# Changes to a nanobody designed against carbonic anhydrase

A methionine on a helix of the target, carbonic anhydrase, lay at the heart of the modelled site, flanked by the long, charged side chains of lysine and arginine. The binder was a nanobody, numbered here sequentially along its chain. All structures and effects on binding came from computation, not measurement.

Target sequence: MDELIEGYRRFRAQNWDRQRSLFRNLAARGQRPHTMVIACSDSRVDPAILFDAAPGEIFSVRNVANLVPPYGPDSQYHGTSAALEFAVTVLGVDNIVVLGHAQCGGVHALLHEEETRRNFDFVGLWMRLAVPARERAIAAGGDEAAIQRRCEQETVKESLMNLRTFPWIAERVADGRLTLYGAFFGIEEGQLFRLDAKGDFVAVAS

Starting nanobody: QVQLVETGGGLVQPGGSLRLSCTASGFTVRLYHMTWYRQAPGKQRELVAVILALSGITNYTDSVRGRFTISRDNTKNMVYLQMNSLKPEDTAVYYCNVALYNSWGQGTQVTVSS

This is the structural model for those sequences.
């Protein structure tokens, strides 16, 4: 906790004066982000850092492997789905970005299902959302590293497809009020890739 | 190269039934979420039904739940919408879609009138 408090003190000393009117405006008027980002909890891929986003610019959700479950309201707890509803129907975001990344521990766990089931209470069950992505990655072929990377990319596509199972997302996408994007971050090279219309991840020019 | 062709629409009386078919090419329907949408005159497209990749779990908009059934035939690479107990409110152009892309075929017209 002490290191976090020191970080807050640096923010207060070095950055707060530049951002004071921004935070006062956000407190008075509320947030109005145009973009929601769904990203992994992986400490190397914070969307506010990667996209150089100021406070109020993005509405973000982070979980293991940047997954979106399919639409299924019931009496259970649905953290990602509730955030989607708030972003789309309350905040009125124009864009949703699913941000995947290389060397994803959740995807690794999915590809090693026996070991994962033995060692985790929740991770294996959660990663079942991406089983179709694993099947597509395996069908594409290659060695273990190629399958891992392809599965990370197919997991982004899986989340994009699950977004469209939400009626209020599907309708807004179909009529152009909401646009869905897929993105992928290569951690070692620091490279962002964008999903194109052909289903390929293409490097973004720096 | 993804192609979706909807067939099976027509004119039917209230309470009647129709079965819509969607022929897919360029991808394997088993590995993708497949959807049916409809668009009534002067209205926006609405999601009607979903069938999930692999598991085959289905979901429906409230107005058709219990009357419509989405299904697939993986050997023929086809998706179906069985529509029972049809109402005038079901009158629309129906579209099949793969849940990843926002590309549309011509659809198939369903008209429910007495």
């Amino acid at each position: 906790m002490d290191e976090l408090i020191e970080g807050y003190r640096r923010f207060r000393a070095q950055n707060w004066d530049r951002q004071r009117s921004l935070f006062r405006n956000l407190a008075a008027r509320g947030q109005r982000p145009h973009t929601m980002v769904i990203a992994c909890s992986d400490s190397r891929v914070d969307p506010a850092i990667l996209f150089d986003a100021a406070p109020g610019e993005i509405f973000s959700v982070r979980n293991v492997a940047n997954l979106v479950p399919p639409y299924g309201p019931d009496s259970q707890y649905h953290g990602t789905s509730a955030a989607l509803e708030f972003a789309v129907t309350v905040l009125g975001v124009d864009n949703i970005v699913v941000l995947g990344h290389a060397q994803c521990g959740g995807v690794h766990a999915l590809l090693h299902e026996e070991e994962t089931r033995r060692n985790f209470d929740f991770v294996g069950l959660w990663m079942r959302l991406a089983v179709p992505a694993r099947e597509r990655a395996i069908a594409a072929g290659g060695d273990e590293a190629a399958i891992q990377r392809r599965c990370e990319q197919e997991t982004v596509k899986e989340s994009l497809m699950n977004l469209r199972t939400f009626p209020w997302i599907a309708e807004r996408v179909a009529d152009g009020r909401l646009t869905l994007y897929g993105a992928f971050f290569g951690i070692e090279e620091g490279q962002l890739f964008r999903l194109d219309a052909k289903g390929d991840f293409v490097a973004v020019a720096s | 190269q993804v192609q979706l062709v909807e067939t099976g629409g027509g004119l039917v009386q209230p309470g009647g039934s129709l079965r819509l078919s969607c022929t897919a090419s360029g991808f394997t329907v088993r590995l993708y979420h497949m959807t049916w949408y409809r668009q009534a005159p002067g209205k926006q497209r609405e999601l009607v039904a979903v069938i999930l990749a692999l598991s085959g779990i289905t979901n429906y908009t409230d107005s058709v739940r219990g009357r419509f059934t989405i299904s697939r035939d993986n050997t023929k690479n086809m998706v179906y919408l069985q529509m029972n107990s049809l109402k005038p409110e079901d009158t629309a152009v129906y579209y099949c879609n793969v849940a990843l892309y926002n590309s549309w075929g011509q659809g198939t017209q369903v008209t429910v009138s007495s």

In the starting model, the nanobody's CDR1 and CDR3 loops converged on target Met161, while CDR2 lay against target Pro70, Val131 and Pro132. Framework residues extended the interface to target Thr165, Ala170 and Asp175. Each mutant carried one change to the best design so far and was compared with that design.

## Isoleucine 57 to lysine

Changing isoleucine 57 to lysine in CDR2 had a positive predicted effect, and the mutant became the best design so far. Neither side chain made a lasting contact with the target, so the interface did not explain the gain. A charged residue may simply have suited an exposed position better than a hydrophobic one.

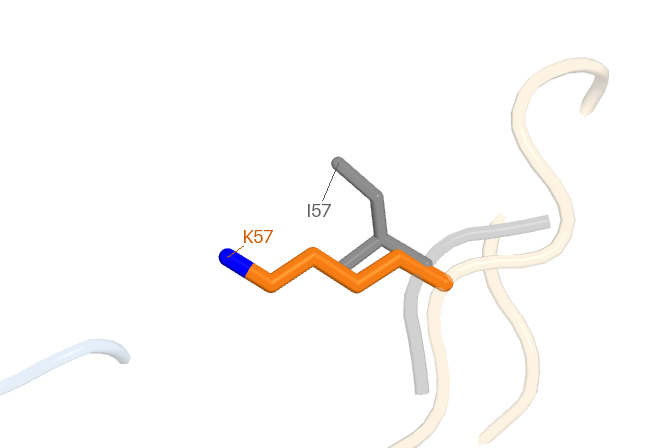
Isoleucine 57 to lysine, with no target residue near enough to draw; close-ups show the old side chain in gray, the new in orange and target residues in blue. In every panel, a dashed line is a polar contact in that particular model; only those that persist from model to model count as bonds in the text.

## Tyrosine 101 to histidine

The mutant changing tyrosine 101 to histidine in CDR3 scored below the best design so far and was set aside. Tyrosine had only grazed target Arg164, Ala197, Lys198 and Gly199. The smaller ring brushed just Arg164 and Ala197, but such faint contacts offered little explanation for the decline.

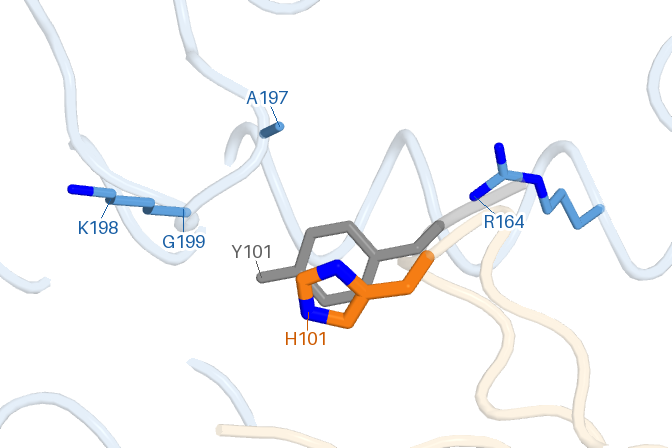
Tyrosine 101 to histidine, with target Arg164, Ala197, Lys198 and Gly199.

## Leucine 100 to aspartate

Changing leucine 100 to aspartate in CDR3 was predicted to be very harmful. Leucine had rested against target Lys157, Leu160 and Met161, whereas the mutant could not be placed reliably on the target. A carboxylate is costly to bury and probably could not replace that hydrophobic packing, even with a lysine nearby. Leucine was kept.

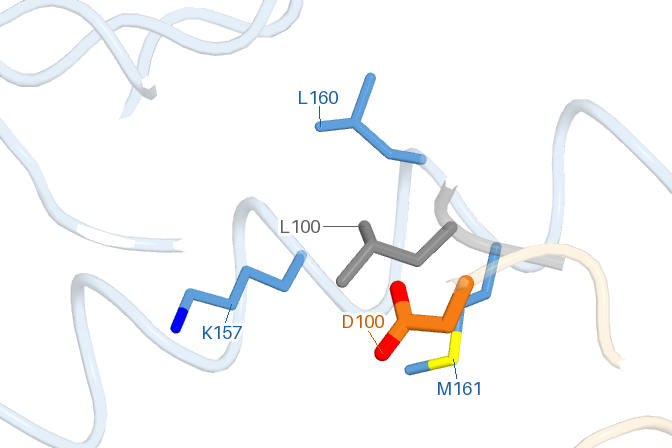
Leucine 100 to aspartate, with target Lys157, Leu160 and Met161.

## Asparagine 102 to threonine

For asparagine 102 to threonine, also in CDR3, the predicted effect was negative, and the change was dropped. Asparagine had formed a hydrogen bond with the backbone of target Val173, while threonine only skimmed target Arg164. Its shorter, branched side chain apparently could not reach the same partner.

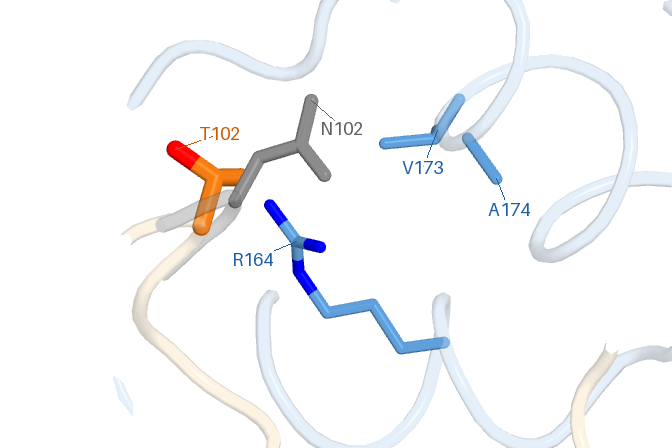
Asparagine 102 to threonine, with target Arg164, Val173 and Ala174.

## Alanine 99 to proline

Changing alanine 99 to proline in CDR3 gave an expected weaker binder, which was not retained. Proline preserved alanine's packing against target Met161 and added contact with Arg164, but the nanobody's framework Tyr37 lost its contact with target Ala170. The rigid ring may have altered the loop enough to shift how the nanobody sat.

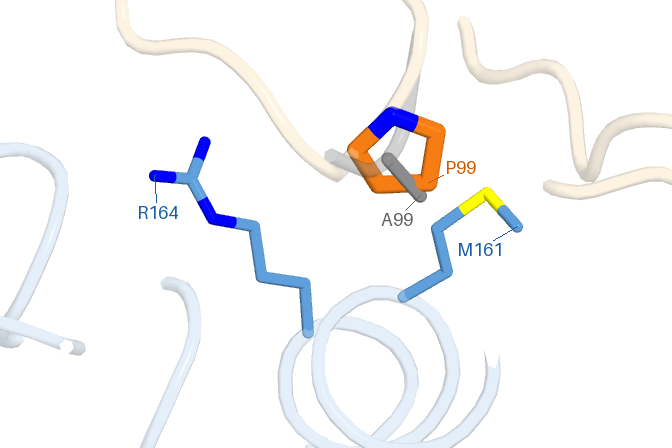
Alanine 99 to proline, with target Met161 and Arg164.

## Leucine 100 to alanine

The mutant changing leucine 100 to alanine scored far below the best design so far and was discarded. It yielded no dependable model of the complex. A lone methyl group was presumably too small to cover the surface that leucine had occupied on target Lys157, Leu160 and Met161.

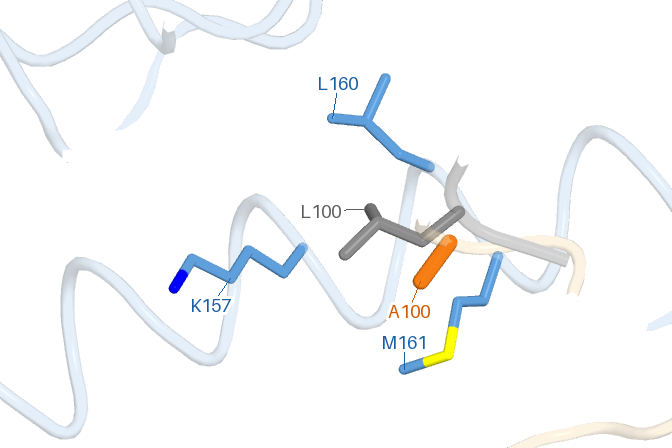
Leucine 100 to alanine, with target Lys157, Leu160 and Met161.

## Leucine 31 to glutamine

Changing leucine 31 to glutamine in CDR1 was predicted to be harmless, but it offered no clear gain and leucine stayed. The backbone hydrogen bond to target Arg136 survived, although neither residue 31 nor the neighboring Tyr32 packed against that arginine any longer. This suggested that the main chain mattered more here than the side chain.

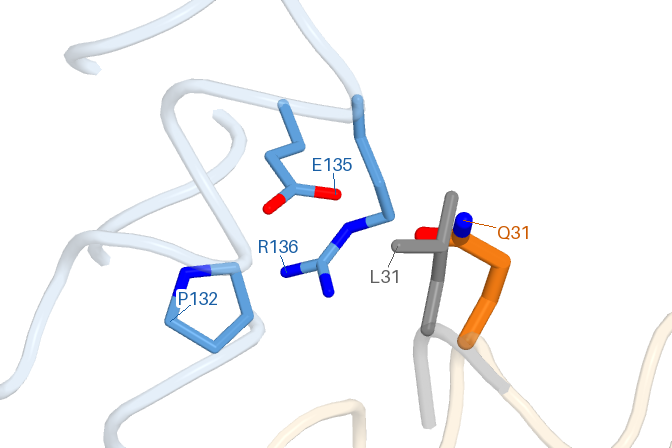
Leucine 31 to glutamine, with target Pro132, Glu135 and Arg136.

## Leucine 100 to valine

With leucine 100 changed to valine, the nanobody was expected to be a much weaker binder, and the mutant was dropped. Its position on the target was uncertain. Valine is hydrophobic but shorter and branched nearer the backbone, so it probably could not reach target Lys157, Leu160 and Met161 as leucine had.

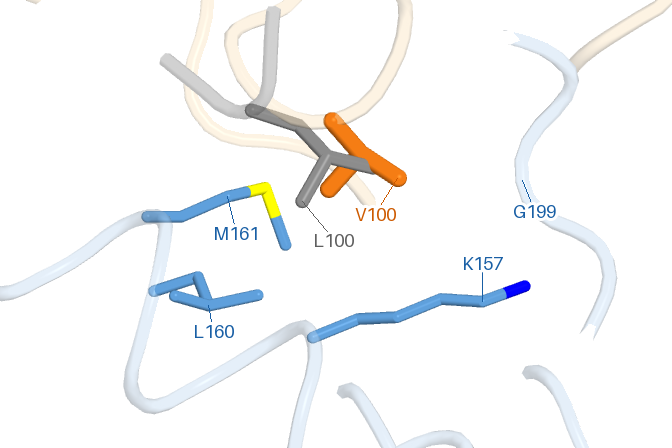
Leucine 100 to valine, with target Lys157, Leu160, Met161 and Gly199.

## Leucine 100 to glutamine

The predicted effect of changing leucine 100 to glutamine was strongly negative, and leucine again remained. No trustworthy binding arrangement emerged. Glutamine had enough length, but its polar amide was likely a poor partner for target Leu160, Met161 and the hydrocarbon stem of Lys157.

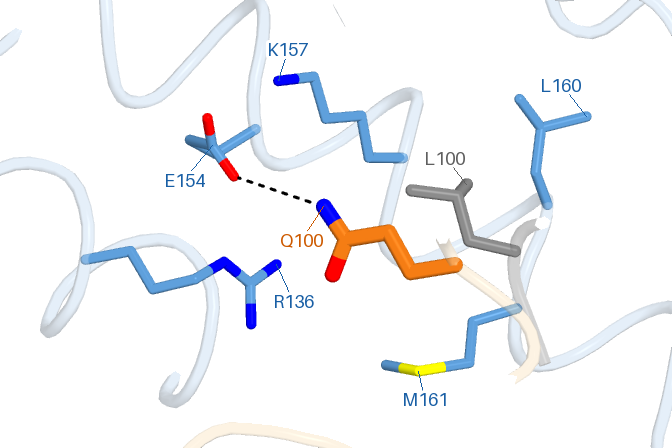
Leucine 100 to glutamine, with target Arg136, Glu154, Lys157, Leu160 and Met161.

## Tyrosine 101 to glutamate

Changing tyrosine 101 to glutamate was predicted to be very harmful and was not carried forward. The mutant could not be positioned with confidence. The light contacts of tyrosine did not account for so large a loss, especially as the nearby target Arg164 and Lys198 might have been expected to welcome an acid.

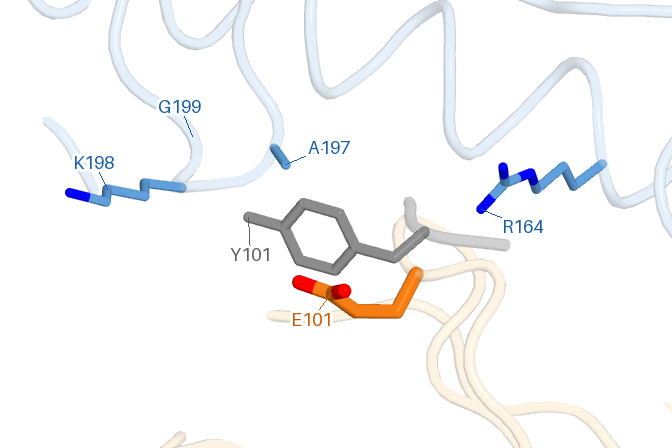
Tyrosine 101 to glutamate, with target Arg164, Ala197, Lys198 and Gly199.

## Alanine 53 to valine

The mutant changing alanine 53 to valine in CDR2 scored far below the best design so far and was rejected. Alanine had sat against target Pro132, whereas valine gave no reliable complex. The fit against the proline ring may have left no room for extra methyl groups.

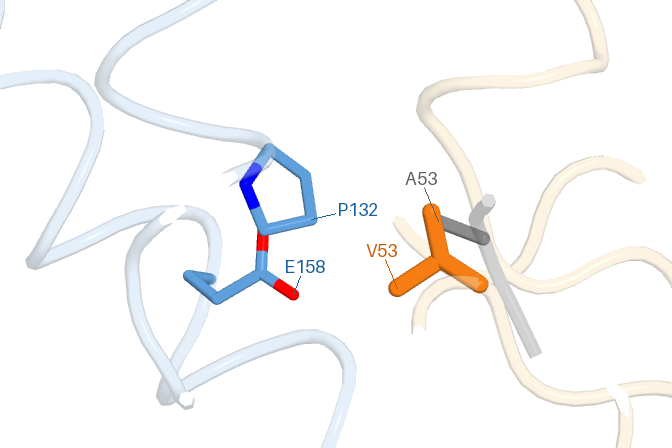
Alanine 53 to valine, with target Pro132 and Glu158.

## Leucine 52 to glutamine

Changing leucine 52 to glutamine in CDR2 had a large negative predicted effect, so leucine was retained. It had packed against Pro70 in a target loop, and the mutant's placement was unresolved. The nonpolar proline ring probably offered an amide nothing to compensate for the water it would shed.

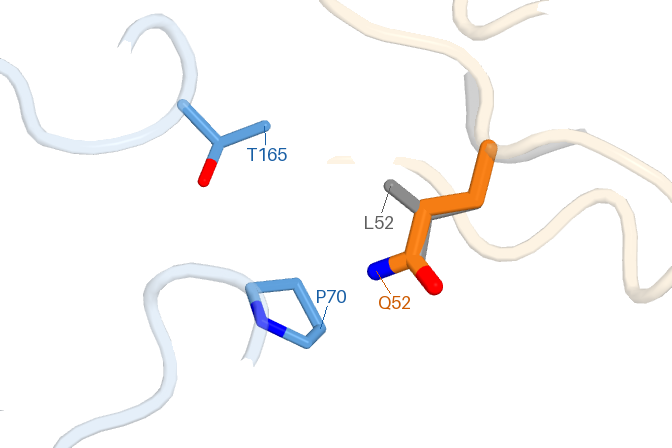
Leucine 52 to glutamine, with target Pro70 and Thr165.

## Tyrosine 101 to arginine

Changing tyrosine 101 to arginine was predicted to be helpful, and this mutant, which also carried Lys57, became the best design so far. Arginine made only glancing contact with target Arg164, giving up tyrosine's slight contacts with Ala197, Lys198 and Gly199. Nothing in these contacts explained the gain. The contrast with glutamate hinted at a preference for positive charge, though the basic target residues nearby would have suggested the opposite.

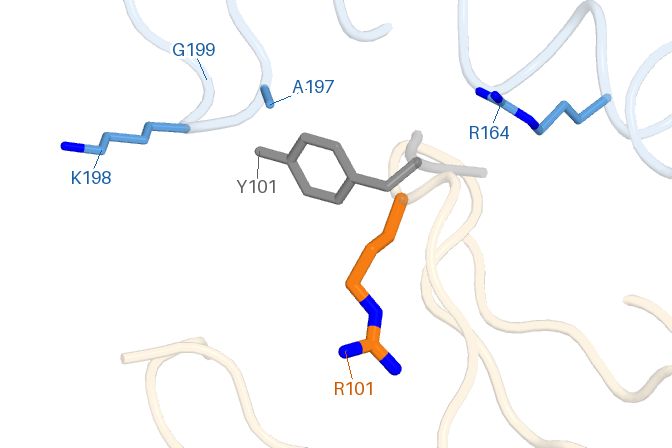
Tyrosine 101 to arginine, with target Arg164, Ala197, Lys198 and Gly199.

## Leucine 100 to tyrosine

A change of leucine 100 to tyrosine produced an expected much weaker binder, which was set aside. No credible complex was obtained. The large, flat ring probably did not fit against target Lys157, Leu160 and Met161. Together with the other changes here, this pointed to a need for both the shape and the nonpolar character of leucine.

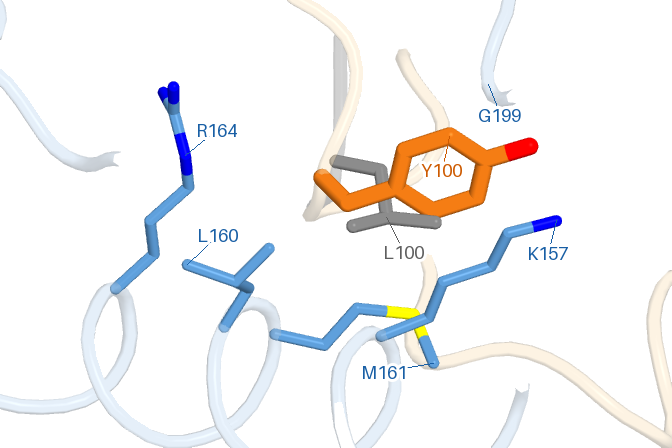
Leucine 100 to tyrosine, with target Lys157, Leu160, Met161, Arg164 and Gly199.

## Tyrosine 32 to leucine

For tyrosine 32 to leucine in CDR1, the predicted effect was strongly negative, and tyrosine was kept. Both side chains packed against target Arg136 and Met161, so a change of partners was not the cause. An aromatic ring can interact favorably with an arginine's charge and a methionine's sulfur, which leucine may have been unable to match.

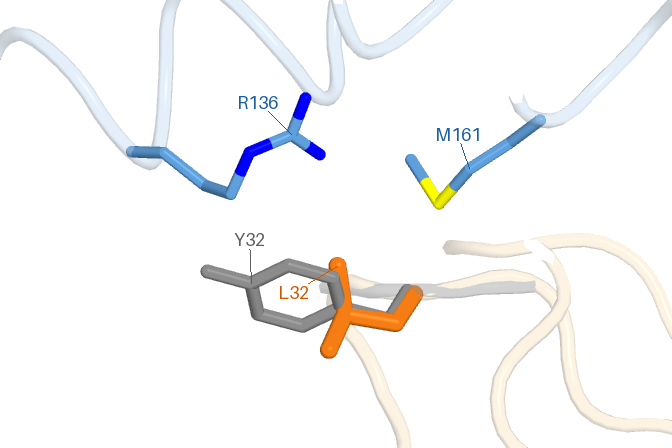
Tyrosine 32 to leucine, with target Arg136 and Met161.

## Leucine 54 to valine

The mutant changing leucine 54 to valine in CDR2 scored above the best design so far and replaced it. Leucine had lain against target Val131 and Pro132, whereas valine contacted Pro132 and Glu135. The shorter side chain may have let the loop settle more comfortably along this helix.

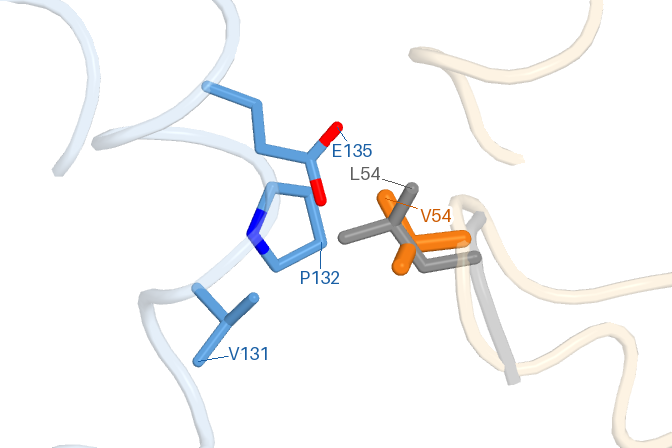
Leucine 54 to valine, with target Val131, Pro132 and Glu135.

## Final design

The best design overall combined isoleucine 57 to lysine, tyrosine 101 to arginine and leucine 54 to valine. It scored far above the starting nanobody, and its interface was predicted with confidence.

Final nanobody: QVQLVETGGGLVQPGGSLRLSCTASGFTVRLYHMTWYRQAPGKQRELVAVILAVSGKTNYTDSVRGRFTISRDNTKNMVYLQMNSLKPEDTAVYYCNVALRNSWGQGTQVTVSS

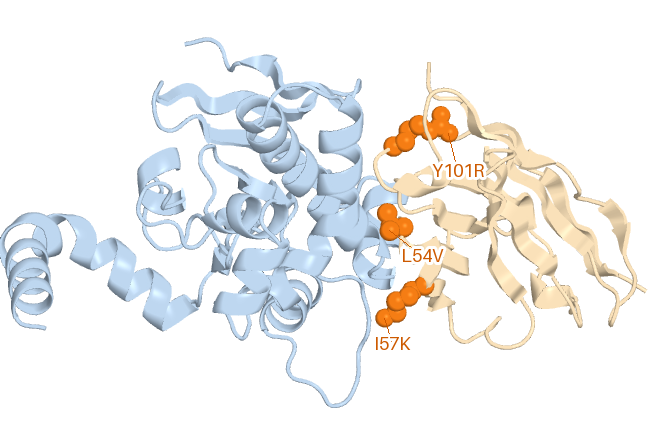
The final complex, with the target in pale blue, the nanobody in pale orange and the side chains that differ from the start as orange spheres.

## What the predictions favored at this site

The predictions favored a snug, largely nonpolar fit around target Met161. On the nanobody, this meant leucine at 100, against target Lys157 and Met161, and aromatic tyrosine at 32, against target Arg136 and Met161. Alanine was preferred to proline at 99, where the backbone formed a hydrogen bond with target Arg164. In CDR2, the preference was for leucine at 52 against target Pro70, and for compact side chains against target Pro132: alanine at 53 and valine at 54.

Polar contacts surrounded this core. Asparagine was favored over threonine at 102, and its hydrogen bond in the final model was to target Arg164. That model also paired nanobody Arg30 with target Glu135, His33 with target Asn162, and Gln44 with target Asp175 and Arg177, although these nanobody positions were not varied. Position 31 tolerated glutamine, and basic residues were favored at 57 and 101 for reasons the contacts did not reveal.

The predictions argued most strongly against smaller, polar or aromatic replacements at 100, glutamine at 52, added bulk at 53, loss of the ring at 32 and an acid at 101.